# A nanobody against a Bradyrhizobium DUF1330 protein

The starting design was a nanobody set against the strands, loops and a helix of a DUF1330 domain-containing protein from Bradyrhizobium. All structures and outcomes here came from computer prediction, and real binding may differ.

Target: MKILYQYVAPKVGAKIRLIEGTAFVPATPFQPATERRAFAVTLDIPGEYATFERYHDVEYAAGAFISTCEMFGDVMMRNQVVFVP

Starting nanobody: QVQLVESGGGLVQAGGSLRLSCAASGFISDDYVTWWYRQAPGKEREWVAAIYSITGSTWYADSVKGRFTISRDNAKNTVYLQMNSLKPEDTAVYYCNVGERLPGGGVGNYWGQGTQVTVSA

A model of the two together, with the target as the first chain:
Amino acid sequence: MKILYQYVAPKVGAKIRLIEGTAFVPATPFQPATERRAFAVTLDIPGEYATFERYHDVEYAAGAFISTCEMFGDVMMRNQVVFVP
Amino acid sequence: QVQLVESGGGLVQAGGSLRLSCAASGFISDDYVTWWYRQAPGKEREWVAAIYSITGSTWYADSVKGRFTISRDNAKNTVYLQMNSLKPEDTAVYYCNVGERLPGGGVGNYWGQGTQVTVSA
């Protein structure tokens, strides 16, 4: 499991991560069992876990990561494009 | 169209209390953060408090910790700011702001018109 990007919201301290990993795809009559790339967006609020959302498409995962960062950033963060390295 | 309406502002003596409300009209999803900001004349807008709808987690600026409490009424789609032990430096226009996760992606960003709070010595 690899953290691609992390954002720590400056006012509320929430930690948001875009994570890459692998998902197991079970065998079918037509294809063997396999692994494929999978993605997650996590929200960690200090002292508790809030959300963990899974995605198979990196573009959807990146969009979800950006919107989560915008939600938990203060007003100065909203209406700005968040560039994720 | 989502609109936020603040209410509960007024004139109060130092040491007193006020309760502000931020009521949403129109539809808001279940996944959003509500923020309170304030702006005194000649000063930059200042963050005061925030609450997250999913977890109920709350956050406060250092200048108001222990005196102000943010809370949310799920049934009424309303967020409150209970302000106790008010000081003249709390005098400002108070604004609520909502950032909501939109069903189709992206974030809705909504501001209220503000409510005046005046704390006399």
């Amino acid at each position: 499991m690899k953290i691609l990007y992390q954002y720590v919201a400056p006012k509320v301290g929430a930690k948001i991560r875009l994570i890459e990993g692998t998902a197991f795809v079970p065998a079918t009559p037509f294809q063997p069992a396999t692994e494929r790339r999978a993605f997650a967006v996590t929200l960690d609020i200090p002292g508790e876990y809030a959300t963990f959302e899974r995605y198979h498409d990196v573009e959807y995962a990146a969009g979800a990561f950006i919107s989560t960062c915008e939600m938990f950033g203060d007003v100065m963060m909203r209406n700005q494009v968040v560039f994720v390295p | 169209q989502v609109q936020l309406v603040e209410s509960g502002g007024g004139l109060v003596q130092a040491g007193g209390s006020l309760r502000l409300s931020c009521a949403a009209s129109g539809f808001i999803s279940d996944d959003y953060v509500t923020w309170w900001y304030r702006q005194a004349p000649g000063k930059e807008r200042e963050w005061v408090a925030a609450i997250y709808s999913i977890t109920g987690s709350t956050w406060y600026a250092d200048s108001v910790k222990g005196r102000f409490t943010i809370s949310r009424d799920n049934a009424k789609n309303t967020v409150y700011l209970q302000m106790n032990s008010l000081k003249p430096e709390d005098t400002a226009v108070y604004y609520c702001n909502v950032g909501e996760r939109l069903p189709g992606g992206g974030v809705g960003n909504y501001w209220g018109q503000g409510t005046q709070v005046t704390v006399s010595a």

Numbering runs sequentially along each chain. The binder's Val33 and Trp35 in CDR1, with Tyr52 and Trp59 in CDR2, gathered around the target's Phe72. In CDR3, Arg101 and Val107 lay against the target's helix near Ser67 and Met71.

## Ile54Lys and Ser57Arg

Modeling suggested that these CDR2 swaps left affinity about unchanged. Ser57 had hydrogen-bonded to the target's Glu48, whereas Arg57 formed a salt bridge with it and packed against Ile45. Lys54 grazed the target's Tyr49, where Ile54 had made no steady contact. The added contacts brought no clear benefit, so we kept the starting design.

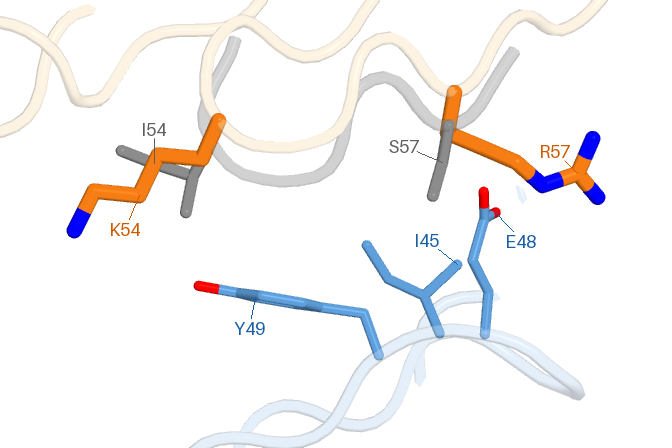
Ile54Lys and Ser57Arg near the target's Ile45, Glu48 and Tyr49, with old side chains gray, new ones orange and target residues blue. Dashes in these pictures mark polar contacts in a single prediction; the text follows the consensus of the predictions, so the two can differ.

## Asp31Gln and Tyr52Lys

This variant was predicted to bind far worse than the best design so far, and it had no reliable pose. Asp31 in CDR1 had only brushed the target's Met71, but Tyr52 had rested on Leu43 and Phe72. A charged lysine plausibly suited that greasy patch poorly.

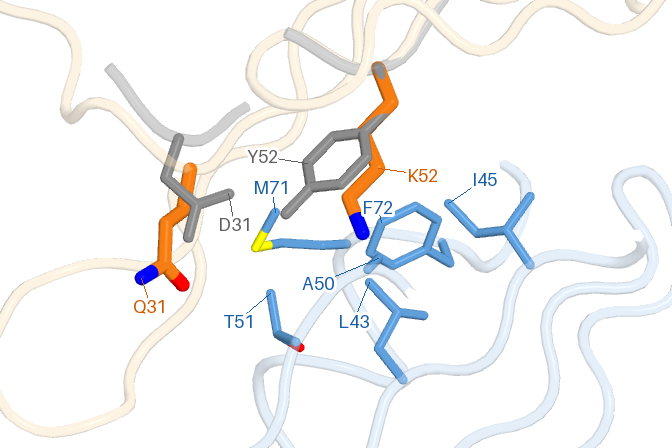
Tyr52Lys and Asp31Gln, overlaid on the earlier pose, near the target's Leu43, Met71 and Phe72.

## Asp31Thr and Arg101Ile

Predicted binding after these swaps was worse, with the placement uncertain. Arg101 had hydrogen-bonded to the target's Ser67 and Thr68 while lying along Met71. An isoleucine side chain cannot make those bonds, which may have mattered more than changing the marginal Asp31.

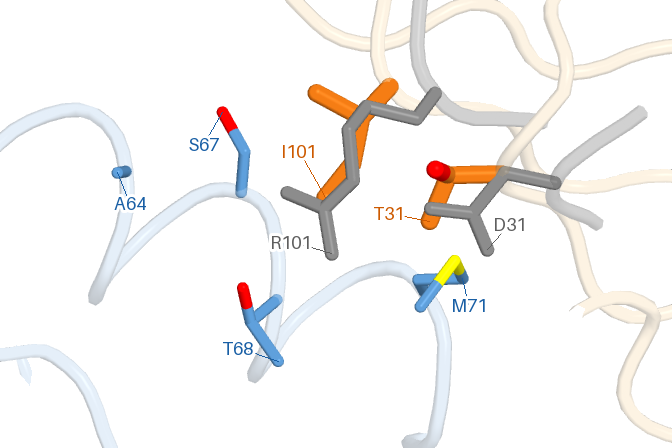
Arg101Ile and Asp31Thr near the target's Ser67, Thr68 and Met71.

## Trp59Tyr and Arg101His

This pair came out as likely a much looser binder, without a dependable pose. Trp59 had covered the target's Val12, Ile45 and Phe72. Tyrosine offers less surface, and histidine lacks arginine's reach toward the helix, so either could have been responsible.

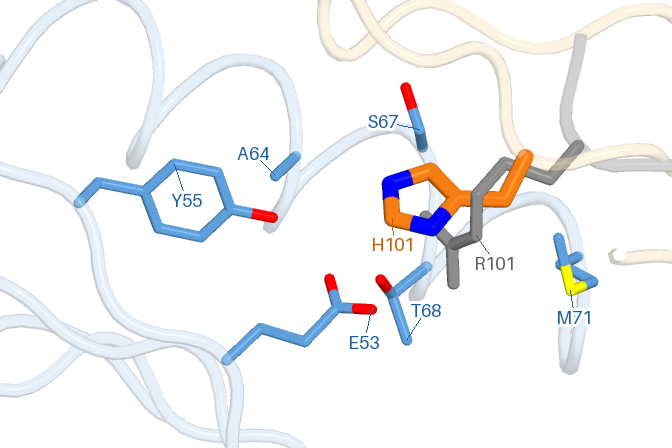
Arg101His near the target's Ser67, Thr68 and Met71.

## Tyr52Leu and Arg101Gln

With these swaps, the model had the binder holding far less avidly and could not place it confidently. Leucine removed the ring that had met the target's Leu43 and Phe72. Glutamine could still hydrogen-bond, but was shorter than arginine and uncharged.

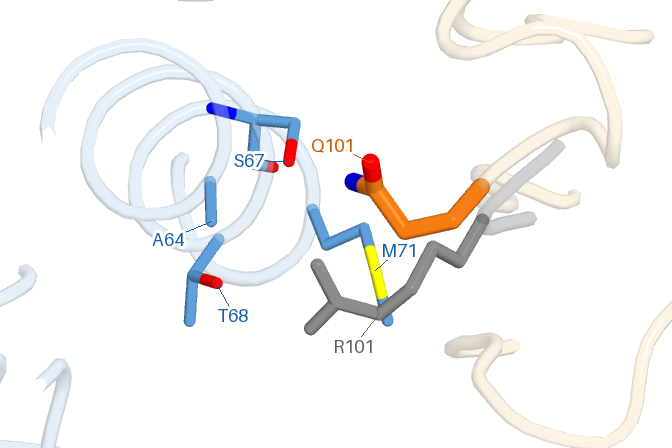
Arg101Gln, overlaid on the earlier pose, near the target's Ser67, Thr68 and Met71.

## Tyr52Asn and Val107Glu

The prediction marked this pair as strongly affinity-reducing, with no settled pose. Asparagine offered little to the hydrophobic patch under Tyr52. Val107 had touched the target's Ser67, Glu70 and Met71, so a glutamate there may have been repelled by Glu70.

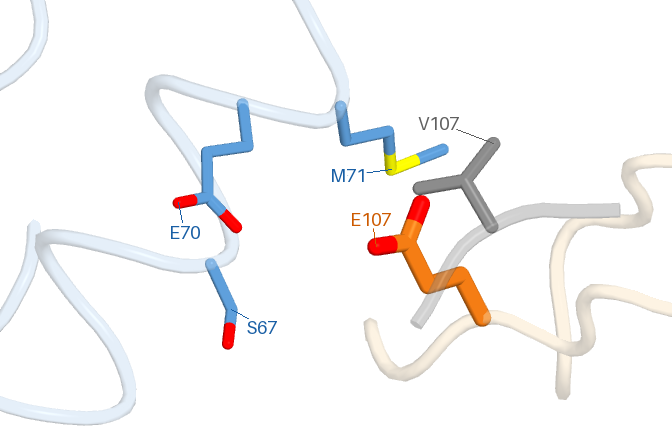
Val107Glu near the target's Ser67, Glu70 and Met71.

## Tyr32Phe and Trp59Arg

Modeling suggested a large loss of affinity, and gave no trustworthy pose. Tyr32 in CDR1 had only skimmed the target's Met71. The likelier cause was trading Trp59's broad ring for a charge over the target's nonpolar Val12, Ile45 and Phe72.

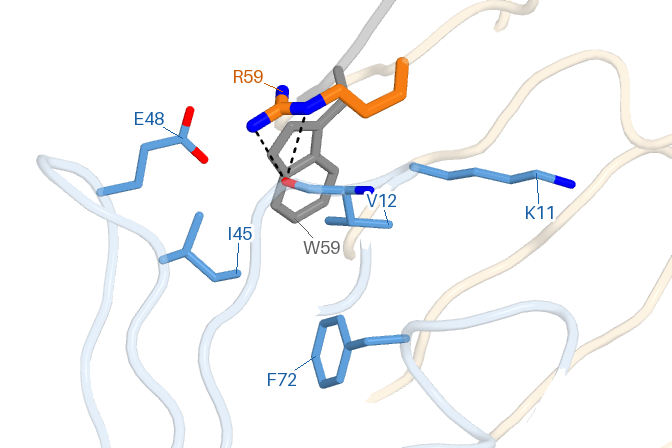
Trp59Arg near the target's Val12, Ile45 and Phe72.

## Tyr52Leu and Gly99Ser

Relative to the best design so far, this variant was expected to bind worse, and its position was unresolved. Gly99 in CDR3 had lightly touched the target's Met71 and Arg78. Leucine kept position 52 hydrophobic, hinting that ring shape mattered too, although the serine could have contributed.

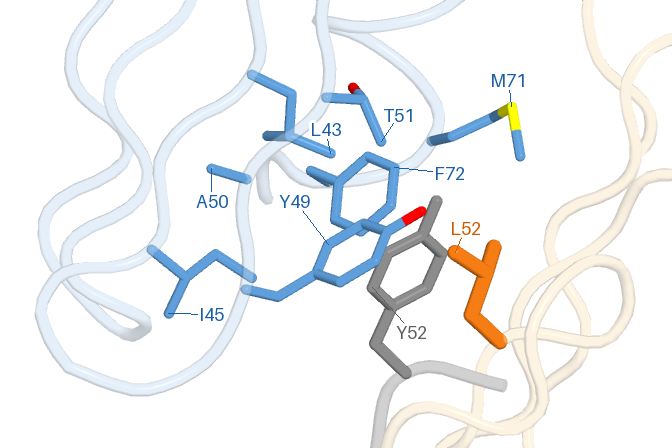
Tyr52Leu near the target's Leu43, Ile45 and Phe72.

## Gly56Asn and Val107Thr

Predicted binding after these swaps was better, and we carried both forward. Threonine, about valine's size but bearing a hydroxyl, still packed against the target's Glu70 and now hydrogen-bonded to it and Ser67. Arg101 gave up its own bond to Ser67, while the binder's Ile54 and Thr55 settled against the target's Tyr49. Position 56 in CDR2 made no steady contact before or after, so threonine seemed the likelier contributor.

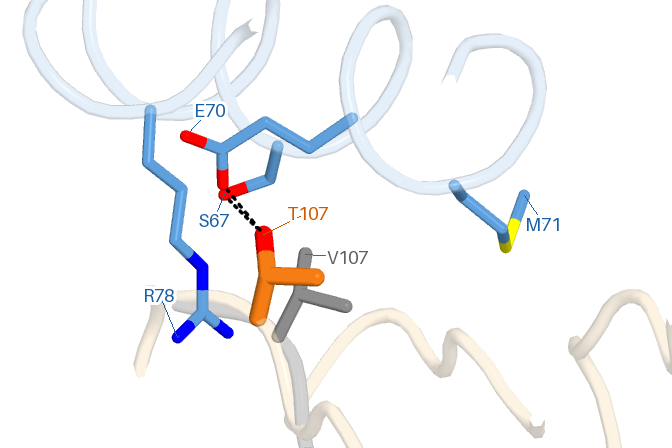
Val107Thr near the target's Ser67, Glu70 and Met71.

## Tyr32Phe and Thr55Ile

This variant was modeled as a looser binder than the best design so far. Position 32 still grazed the target's Met71, and position 55 still leaned on Tyr49. The pose shifted, however, with the binder's framework gaining contacts at the target's Lys11 and Val12 as Asp31 left Met71 and Tyr52 left Ile45. The swapped residues' own contacts did not explain the loss.

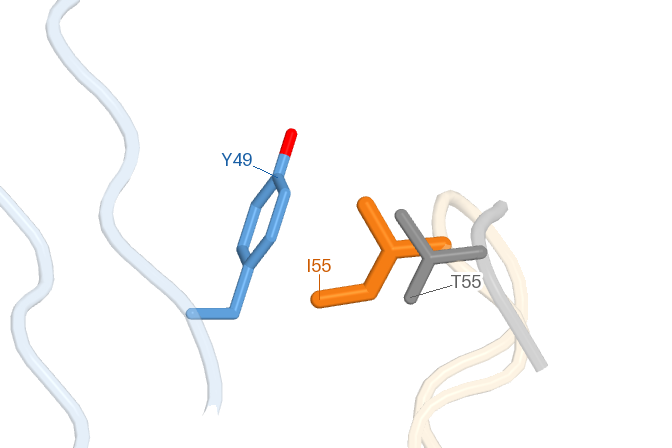
Thr55Ile beside the target's Tyr49, with the old binder overlaid on the new pose.

## Tyr52Pro and Thr55Leu

With these swaps, the binder was expected to hold far less avidly, and no convincing pose emerged. Tyr52 had been touching the target's Ile45, Tyr49 and Phe72, and Thr55 its Tyr49. Proline removed the aromatic ring and may also have distorted CDR2.

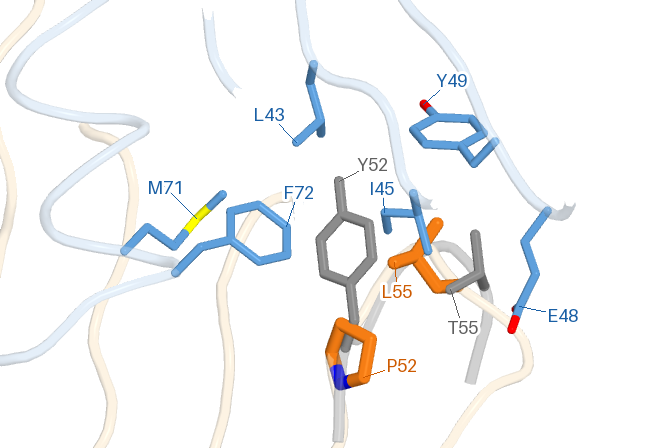
Tyr52Pro and Thr55Leu, overlaid on the earlier pose, near the target's Ile45, Tyr49 and Phe72.

## Asp31Glu and Glu100Arg

The prediction marked this pair as affinity-enhancing, and it became the best design so far. Glu31 kept the contact that Asp31 had by then made with the target's Met71, though it approached the like-charged Glu53. Position 100 in CDR3 only brushed Met71 either way. The contacts did not explain the gain, but reversing that charge may have suited a surface carrying Glu53 and Glu70.

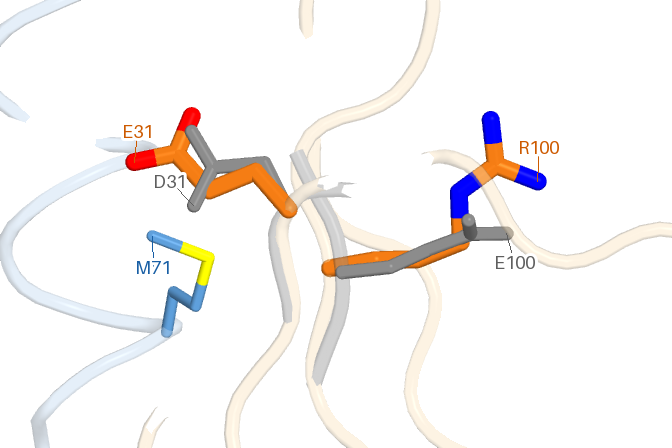
Asp31Glu and Glu100Arg near the target's Met71.

## Tyr52Asp and Thr107Ile

Modeling suggested that affinity fell sharply, leaving the pose undetermined. Aspartate put a charge where Tyr52 had met the target's Leu43, Ile45, Tyr49 and Phe72. Isoleucine removed the hydroxyl that had bonded to the target's Glu70. Both changes were plausibly costly.

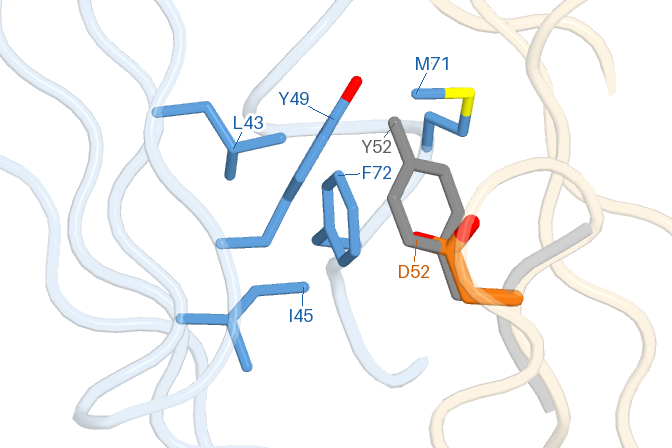
Tyr52Asp, overlaid on the earlier pose, near the target's Leu43, Ile45, Tyr49 and Phe72.

## Val33Tyr and Asn97Val

This variant was predicted to bind far worse, and could not be placed reliably. Val33 had nestled against the target's Met71 and Phe72, where a tyrosine may have been too bulky. Asn97, at the base of CDR3, had made only glancing contact with the target's Val75.

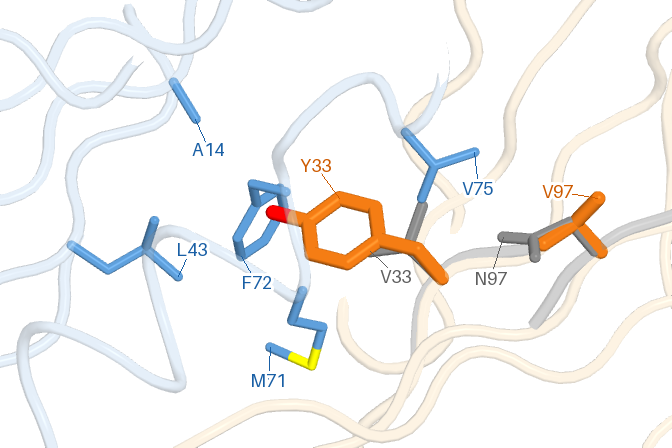
Val33Tyr and Asn97Val, overlaid on the earlier pose, near the target's Met71, Phe72 and Val75.

## Glu31Trp and Arg101Tyr

Predicted binding after these swaps was much worse, with no credible pose. By now Arg101 formed a salt bridge with the target's Glu53, bonded to Thr68 and packed along the helix. Tyrosine could not supply that charge, and tryptophan may have crowded the spot where Glu31 had met the target's Met71.

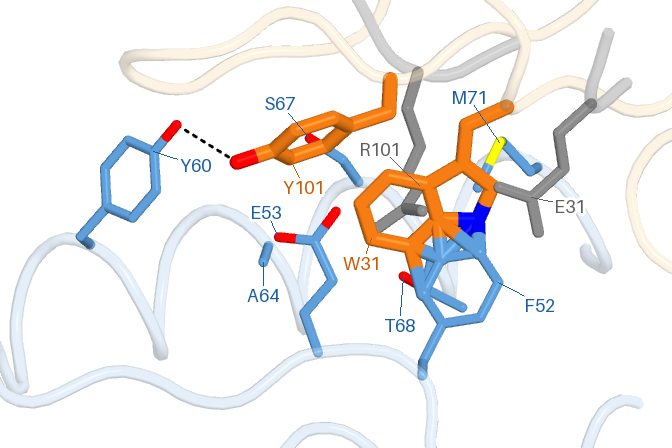
Arg101Tyr and Glu31Trp near the target's Glu53, Thr68 and Met71.

## Trp35Tyr and Ile54Leu

This pair came out as a likely looser binder. Trp35 had packed against the target's Val12, Phe72, Gly73 and Asp74, whereas Tyr35 hydrogen-bonded to the backbone from Met71 to Gly73. Leu54 kept the contact with the target's Tyr49, while the binder's Tyr37 and Trp59 lost hydrogen bonds. The new polar contacts apparently did not make up for what was lost.

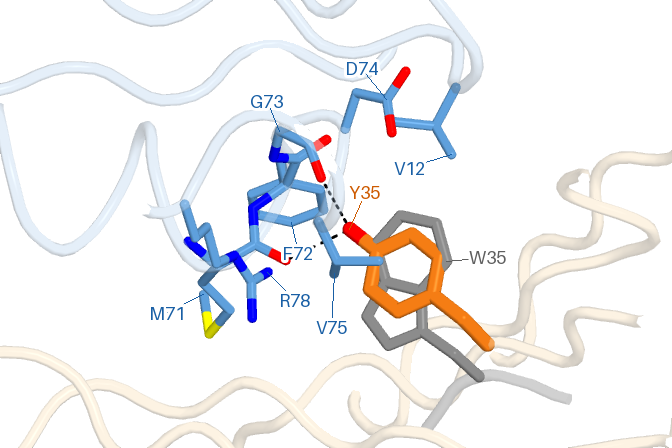
Trp35Tyr near the target's Val12, Met71, Phe72 and Gly73.

## Ile54Arg and Asn109Ala

With these swaps, the binder was predicted to hold less avidly. Ile54 had packed against the target's Tyr49, which Arg54 scarcely reached. Position 109 in CDR3 stayed at the fringe of the target's Val75. Lost packing may have contributed, although lysine at 54 had been tolerated alongside Ser57Arg, before that contact had formed.

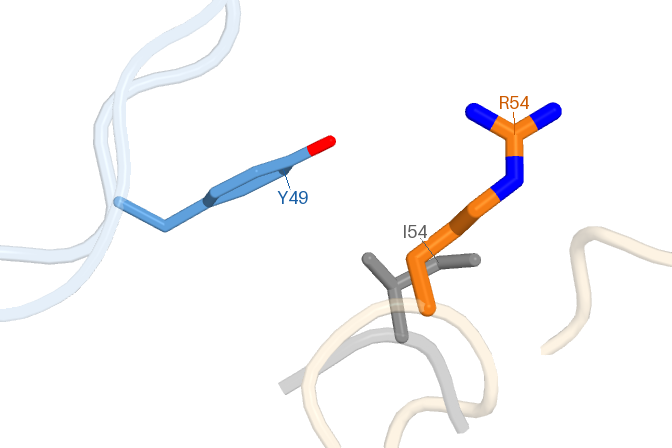
Ile54Arg beside the target's Tyr49.

## Ala50Val and Arg101Gly

The prediction marked this pair as strongly affinity-reducing, and the placement was unclear. Glycine removed the whole side chain that had linked the target's Glu53 and helix. That seemed more consequential than enlarging Ala50 in CDR2, which had only grazed the target's Val12.

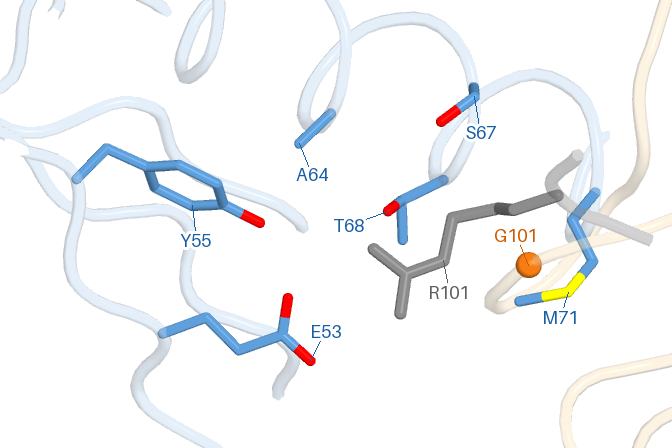
Arg101Gly, overlaid on the earlier pose, near the target's Glu53, Thr68 and Met71.

## Gly99Arg and Gly106Tyr

Modeling suggested that these CDR3 swaps gained affinity, and we kept both. Gly99 had hardly touched the target's Met71, but Arg99 packed against it and hydrogen-bonded to the backbone of Glu70 and Gly73. Carbonyls at a helix's end are natural partners for arginine. Position 106 still only brushed the target's Ser67, and the binder's Trp35 and Tyr37 lost contact with Asp74. Arginine was the more evident contributor, though it was not tested alone.

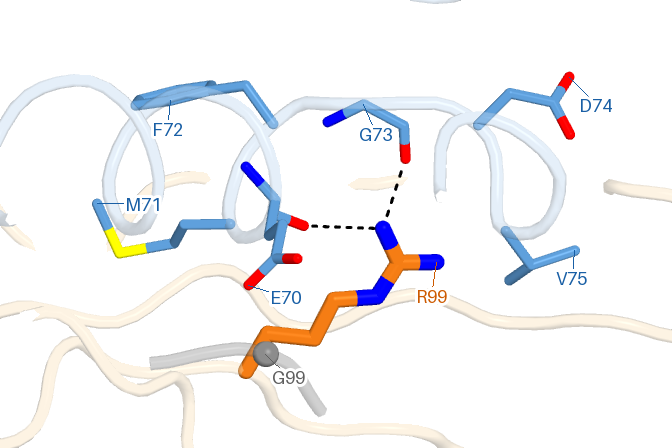
Gly99Arg near the target's Glu70, Met71 and Gly73.

## The final design and what the predictions favored

The overall best carried Asp31Glu, Gly56Asn, Gly99Arg, Glu100Arg, Gly106Tyr and Val107Thr. It was predicted to bind far better than the start, with a confidently modeled interface.

Final nanobody: QVQLVESGGGLVQAGGSLRLSCAASGFISDEYVTWWYRQAPGKEREWVAAIYSITNSTWYADSVKGRFTISRDNAKNTVYLQMNSLKPEDTAVYYCNVRRRLPGGYTGNYWGQGTQVTVSA

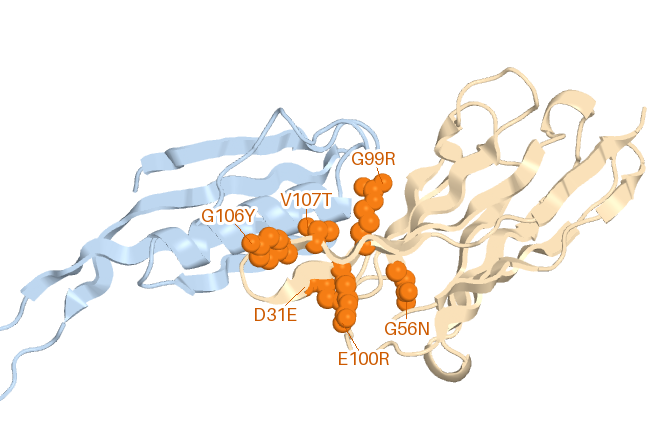
The final complex, with the target pale blue, the binder pale orange and side chains that differ from the start as orange spheres.

Because swaps always came in pairs, the lessons for single positions remained inferences. Over the target's hydrophobic patch of Val12, Leu43, Ile45 and Phe72, the predictions favored large aromatics at binder positions 35, 52 and 59, with a compact valine at 33. They also favored keeping Ile54 and Thr55 against the target's Tyr49.

Around the target's helix, they favored hydrogen-bond donors on the binder: Arg101 for Glu53 and Thr68, Thr107 for Glu70, and Arg99 for the backbone at the helix's end. They argued against replacing Tyr52 or Arg101, shrinking the tryptophans, putting charge on the hydrophobic patch, adding bulk at 33, or placing an acid opposite the target's Glu70.